The starting design is an 87-residue minibinder that rests mainly its first two helices against a DUF3562 domain-containing protein from Leifsonia.

Target: MVAPPGEKADEEVAIGHAVDRLAERFPAVPRDRIIDLVHQRHLEYTGAPVRDFIPVLIEHDVKRELLADVEPQA

Starting design: SSPPFTKKEAPKEIQRNMRMVDKIADENHDLEHYADKFFEYMKKEDTEGIAELVAEVESSGDSPSAREIAKLIKLAAELLKELLKQQ

The predicted pose of the binder on its target:
Amino acid sequence: MVAPPGEKADEEVAIGHAVDRLAERFPAVPRDRIIDLVHQRHLEYTGAPVRDFIPVLIEHDVKRELLADVEPQA
Amino acid sequence: SSPPFTKKEAPKEIQRNMRMVDKIADENHDLEHYADKFFEYMKKEDTEGIAELVAEVESSGDSPSAREIAKLIKLAAELLKELLKQQ
Repeated sequence: MVAPPGEKADEEVAIGHAVDRLAERFPAVPRDRIIDLVHQRHLEYTGAPVRDFIPVLIEHDVKRELLADVEPQA
Repeated sequence: SSPPFTKKEAPKEIQRNMRMVDKIADENHDLEHYADKFFEYMKKEDTEGIAELVAEVESSGDSPSAREIAKLIKLAAELLKELLKQQ
């Protein structure tokens, strides 16, 4: 019986869902890599005053990075 | 009439709208820059920027996807304004 604390737990759950959606969108990208990118972007929001949208913002940021990094030509 | 949204429901509905905007942009490359602008304005909580963006999208054409993305952005902006008033 573990009760996750406050808003950080809710935020982490939403981030997990964002990882799931990114993995579905980019099946050729290893899930561990997606997790790393998501965590790196999450750190960039550490001091953000409004946190309600951070998981969605992270998902967008990582999507844009994956699209730019791969440059899908083939 | 507009659907009622409580203070507890507004952040979740905003998040849902943001995800739907992103999905439409994935399916419609000509709308991708609007989605990118929307996300930047949401990050900054720039409700005036979002209002300008809605007008820009509405003026860009009359496609079903453009109308849908404008509706989603507009609703998210209205909900964000209400959320910020209650802060």

The binder's I14, M18, F39, M42 and L80 cover a hydrophobic patch formed by the target's F53, V56 and L57. Nearby, the binder's acidic D22, D26, E32 and D36 face the target's R25, H60, K63 and R64. All structures and outcomes here come from calculation, with nothing measured in the lab. Each candidate makes swaps in the working design, the best binder so far, and is compared with it.

## Candidate 1

What does D26E/F39H do?

Prediction: It scores below the starting design. Binder E26 keeps the salt bridge to target R25 but loses the one to K63. The more polar H39 meets target L57 and H60 but leaves V56, perhaps covering the patch less well.

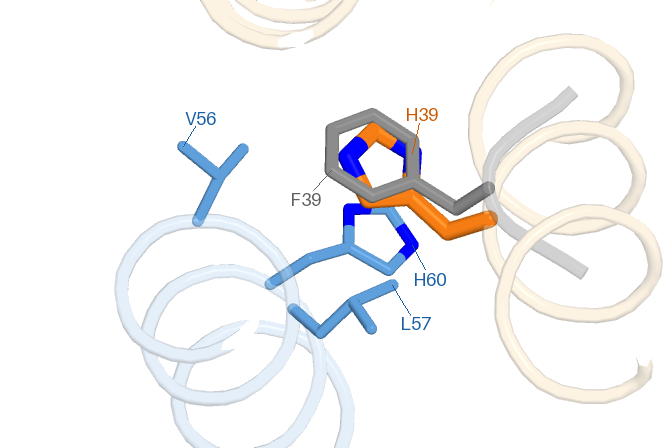
F39H beside V56, L57 and H60, with the old side chain gray, the new one orange and target residues blue. Only one of the repeated predictions is pictured each time, with dashes for its possible hydrogen bonds; a bond that most other predictions lack is treated as absent in the text.

## Candidate 2

How does P11I/K43G fare?

Prediction: A gain, making this the working design. Binder I11 touches target D52 as proline did, while G43 gives up lysine's contact with target Y45. Binder E45 gains a hydrogen bond to the backbone of target V50. Removing the long lysine may let the binder settle closer, though neither swap is tested alone.

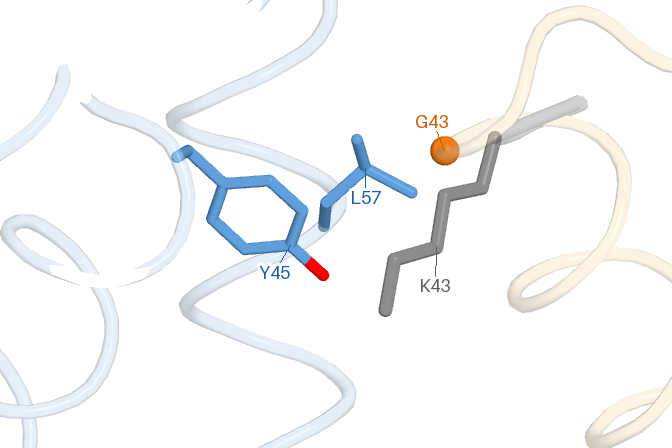
K43G with target Y45 and L57.

## Candidate 3

What comes of Q15K/H29K/E32N?

Prediction: No real change, so the swaps are dropped. Binder K15 loses a hydrogen bond to the backbone of target D52 but still lies against F53 and V56. Binder N32 touches target R64 without the former salt bridge, and position 29 makes no lasting contact either way.

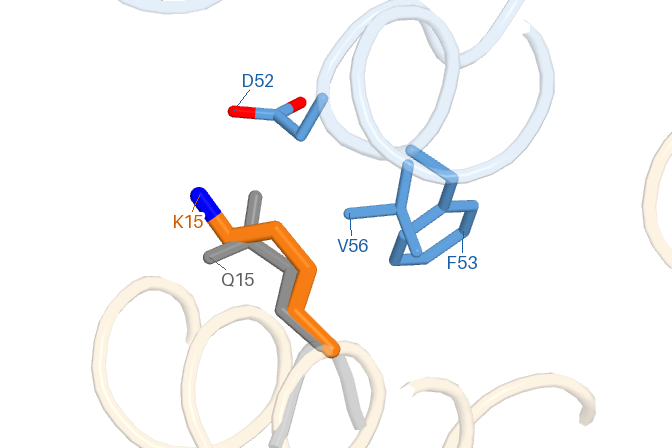
Q15K with target D52, F53 and V56.

## Candidate 4

What happens with M18R/F39L/G43I?

Prediction: A large loss, with no reliable placement of the binder. Binder M18 and F39 had together covered target F53, V56, L57 and H60. Putting charged arginine into that largely hydrophobic surface is one plausible cause.

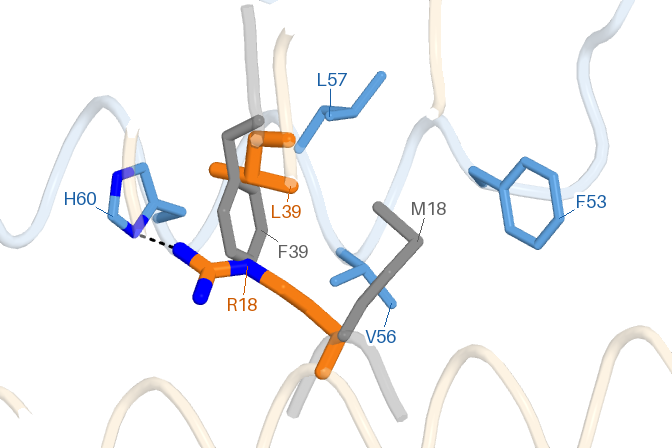
M18R and F39L with target F53, V56, L57 and H60.

## Candidate 5

Where does D26S/F39L/L83A land?

Prediction: Far below the working design. Binder S26 loses the salt bridges to target R25 and K63, L39 misses target V56, and A83 gives up target F53. A new salt bridge from binder R19 to target E59 apparently cannot compensate.

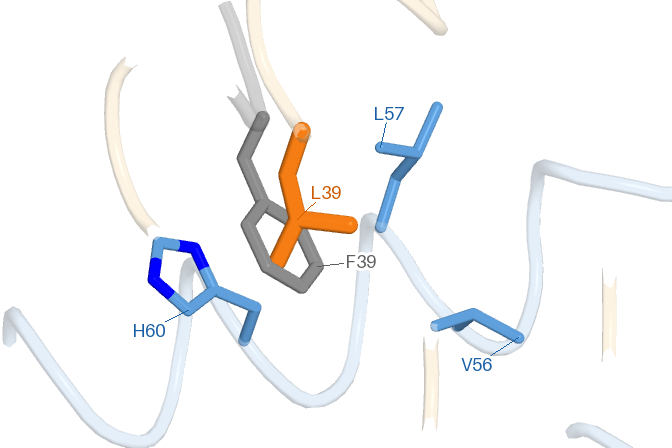
F39L with target V56, L57 and H60.

## Candidate 6

Does D22S/A35S make a difference?

Prediction: It scores about level and is set aside. Binder S22 trades aspartate's bonds to target H60 and K63 for a hydrogen bond to K63, suggesting that a small polar group can suffice. Binder S35, like alanine, only grazes target H60.

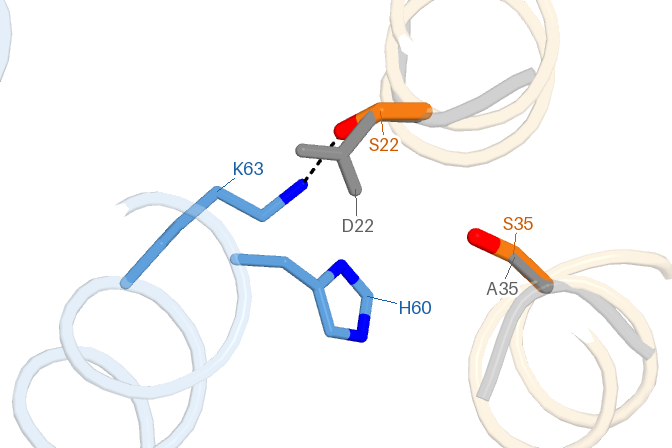
D22S and A35S with target H60 and K63.

## Candidate 7

What is the effect of I14F/Q15L/E32D?

Prediction: A loss. Binder F14 still meets target F53, and the shorter D32 keeps the salt bridge to target R64. Binder L15 cannot hydrogen-bond to target D52, and binder E45 loses its bond to target V50. The bulkier ring at 14 may shift the fit.

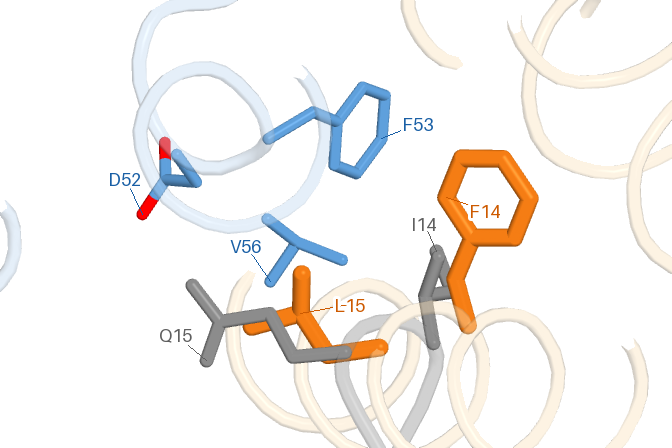
Q15L and I14F with target D52, F53 and V56.

## Candidate 8

How does I14Y/Q15R/F39Q compare?

Prediction: It scores far below the working design, and its docking is uncertain. All three binder positions had touched the target's hydrophobic patch, so making them more polar probably suits it poorly.

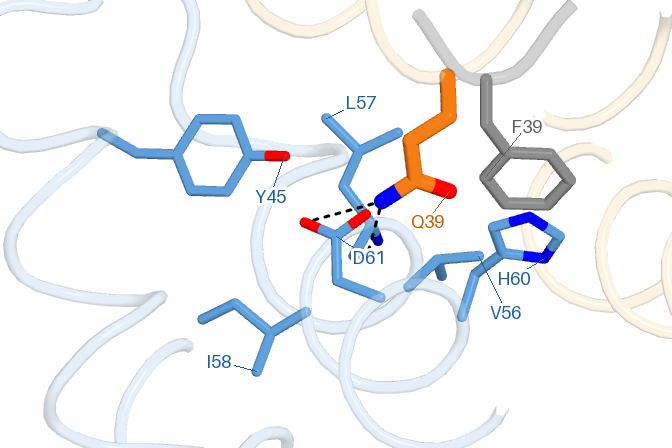
F39Q with target Y45, V56, L57, I58, H60 and D61.

## Candidate 9

What follows from R19K/D26E/F39G?

Prediction: The loss is large. Binder G39 has no ring to cover target V56, L57 and H60, likely leaving a gap. Binder K19 loses target V56, E26 bridges only to target K63, and E32 loses its salt bridge to target R64.

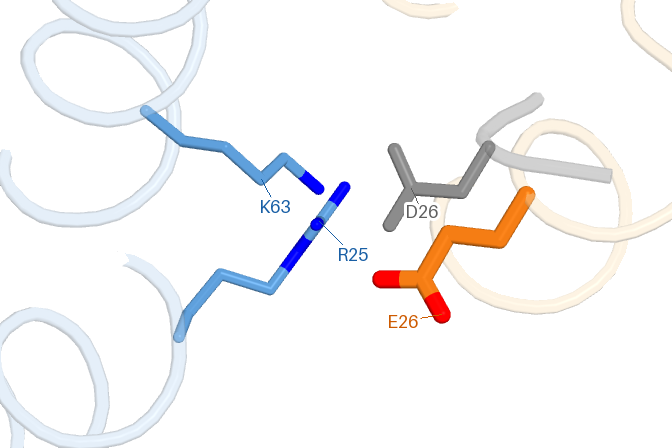
D26E with target R25 and K63.

## Candidate 10

What does I11A/E32M change?

Prediction: Very little, and the working design stays. Binder A11 still touches target D52, and M32 lies against target R64 without a salt bridge. Neither bulk at 11 nor charge at 32 seems essential.

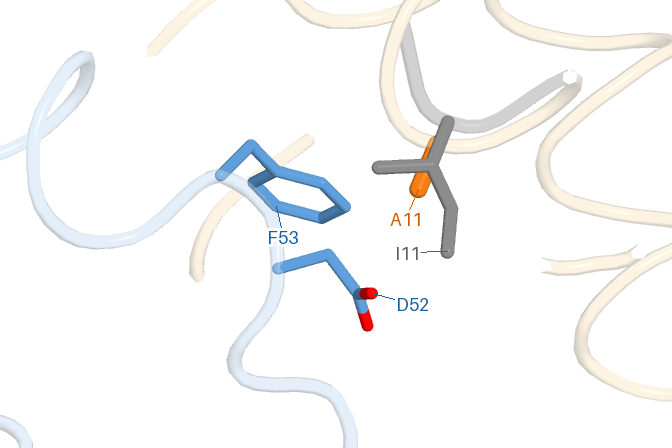
I11A with target D52 and F53.

## Candidate 11

How does R19Q/L83F turn out?

Prediction: It scores below the working design. Binder Q19 keeps target V56 and removes a positive charge near target R21, which looks helpful. Binder F83, however, meets target V50 instead of F53, and that shift may be the cost.

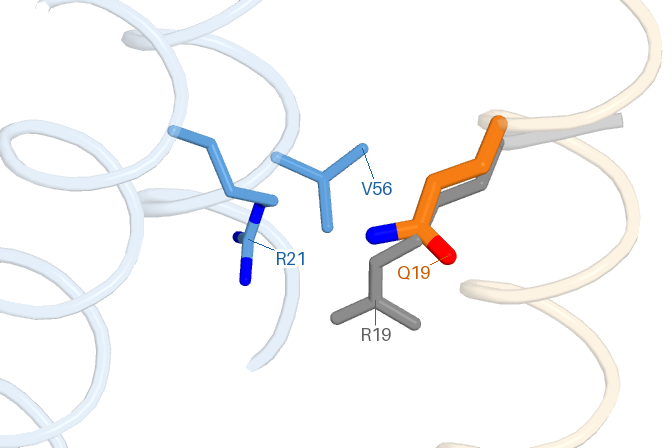
R19Q with target R21 and V56.

## Candidate 12

What about E32K/L80R?

Prediction: The pair brings a loss. Binder K32 replaces a salt bridge with a like charge beside target R64, while R80 leaves target F53 and only brushes V50. Repulsion and lost hydrophobic contact could both contribute.

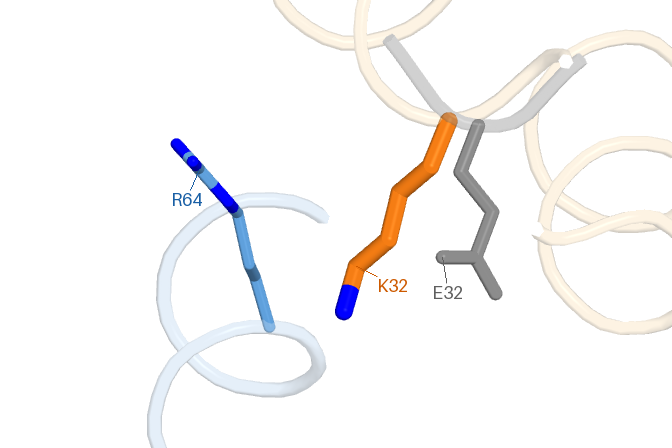
E32K with target R64.

## Candidate 13

Where does D22L/M42L rank?

Prediction: Below the working design. Binder L22 touches target E59 and H60 but cannot form aspartate's polar bonds to H60 and K63. Branched L42 loses the contact methionine made with target F53, and binder L80 loses that ring too.

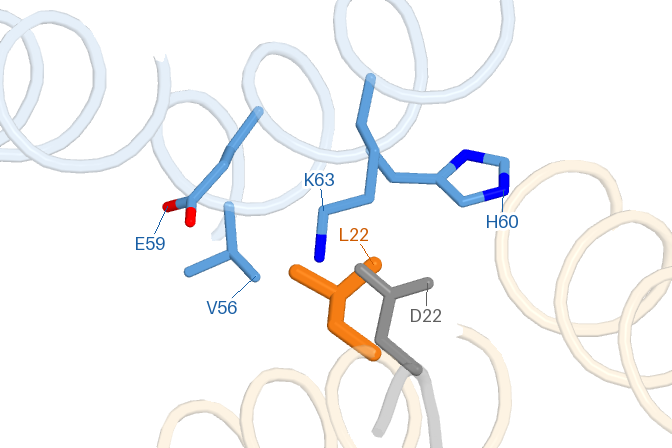
D22L with target V56, E59, H60 and K63.

## Candidate 14

What does R19N/F39A/E45K bring?

Prediction: A large loss, with no dependable model of the complex. Binder A39 lacks the ring that spanned target V56, L57 and H60, a likely factor. The swaps at 19 and 45 also alter binder residues that touched target V56, P49 and V50.

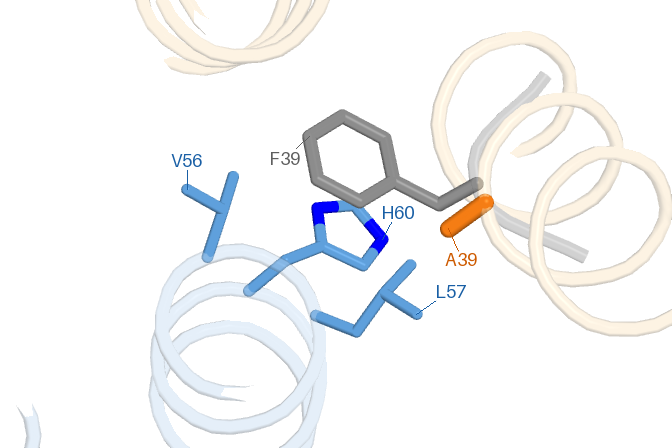
F39A with target V56, L57 and H60.

## Candidate 15

How do the swaps E32N/A35S fare together?

Prediction: They score above the working design and are carried forward. Binder N32 touches target R64 without the salt bridge, and S35 remains at the fringe of target H60. Each appeared earlier in a level candidate, and the contacts do not explain the gain.

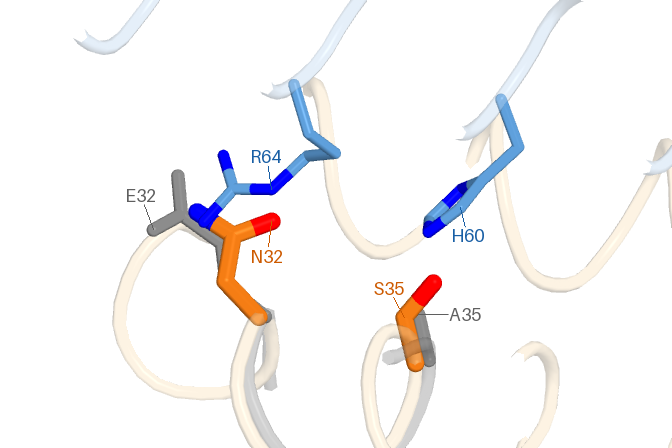
E32N and A35S with target H60 and R64.

## Candidate 16

What is the result of Q15K/D26E/E45A?

Prediction: A gain, and all three swaps join the working design. Binder K15 stays against target F53 and V56, while the longer E26 bridges to both target R25 and K63. Binder A45 keeps target P49 but releases V50. Hydrogen bonds to the backbones of target D52 and V50 disappear, so the contacts offer no clear reason for the improvement.

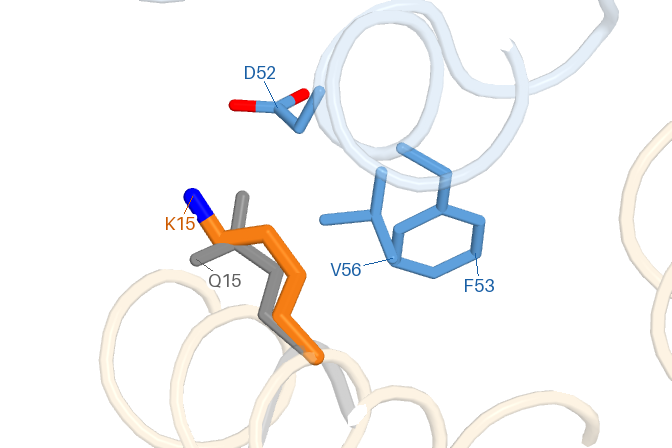
Q15K with target D52, F53 and V56.

## Candidate 17

What happens with F39H/M42I/I69M?

Prediction: It scores about the same and is not kept. Binder H39 again misses target V56, I42 retains target F53, and M69 makes no lasting target contact. Binder I11 picks up target F53 as L80 loses it, perhaps balancing the change.

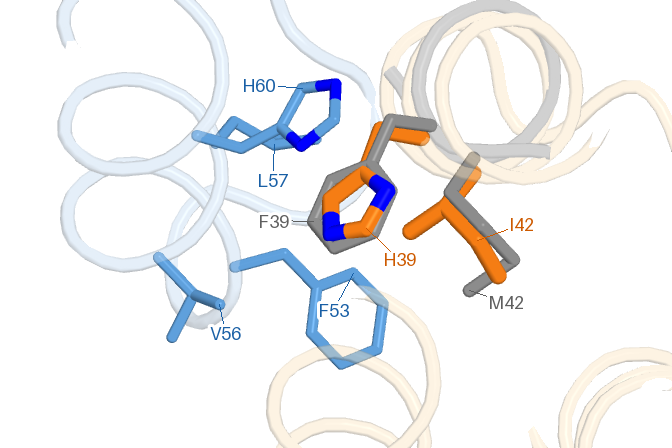
F39H and M42I with target F53, V56, L57 and H60.

## The resulting design

The overall best is candidate 16, carrying P11I/Q15K/D26E/E32N/A35S/K43G/E45A. It scores far above the start, with a confidently predicted interface.

Final design: SSPPFTKKEAIKEIKRNMRMVDKIAEENHDLNHYSDKFFEYMGKADTEGIAELVAEVESSGDSPSAREIAKLIKLAAELLKELLKQQ

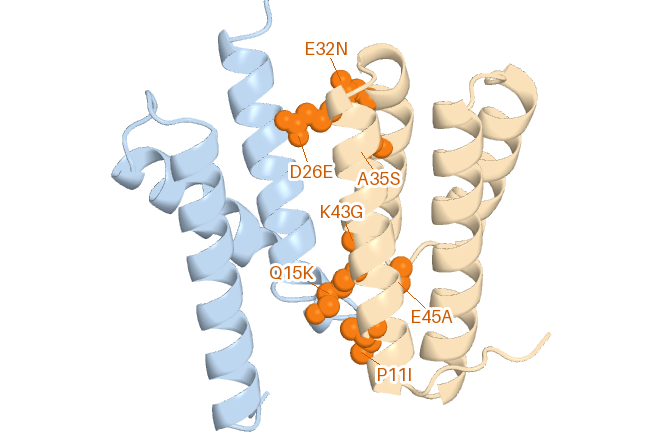
The whole final complex, with the target pale blue, the binder pale orange and side chains that differ from the start as orange spheres.

## What the target wants

The predictions favor hydrophobic cover for target F53, V56 and L57, supplied by binder I14, M18, F39, M42, L80 and probably the aliphatic stem of K15. Binder position 39 appears to need a ring, preferably phenylalanine. Histidine there gives mixed results, while every candidate with leucine, glutamine, alanine or glycine scores far lower, though always alongside other swaps.

Facing target R25, H60, K63 and R64, the models favor acids at binder 26 and 36, the latter never varied, and aspartate or serine at 22. Binder 32 can be neutral. Small residues at binder 43 and 45 fit beside target Y45 and P49.

The predictions argue against arginine at binder 18 or 80, large aromatics at 14, leucine at 22 and a positive charge facing target R64. These cautions remain inferences, because every candidate combines swaps.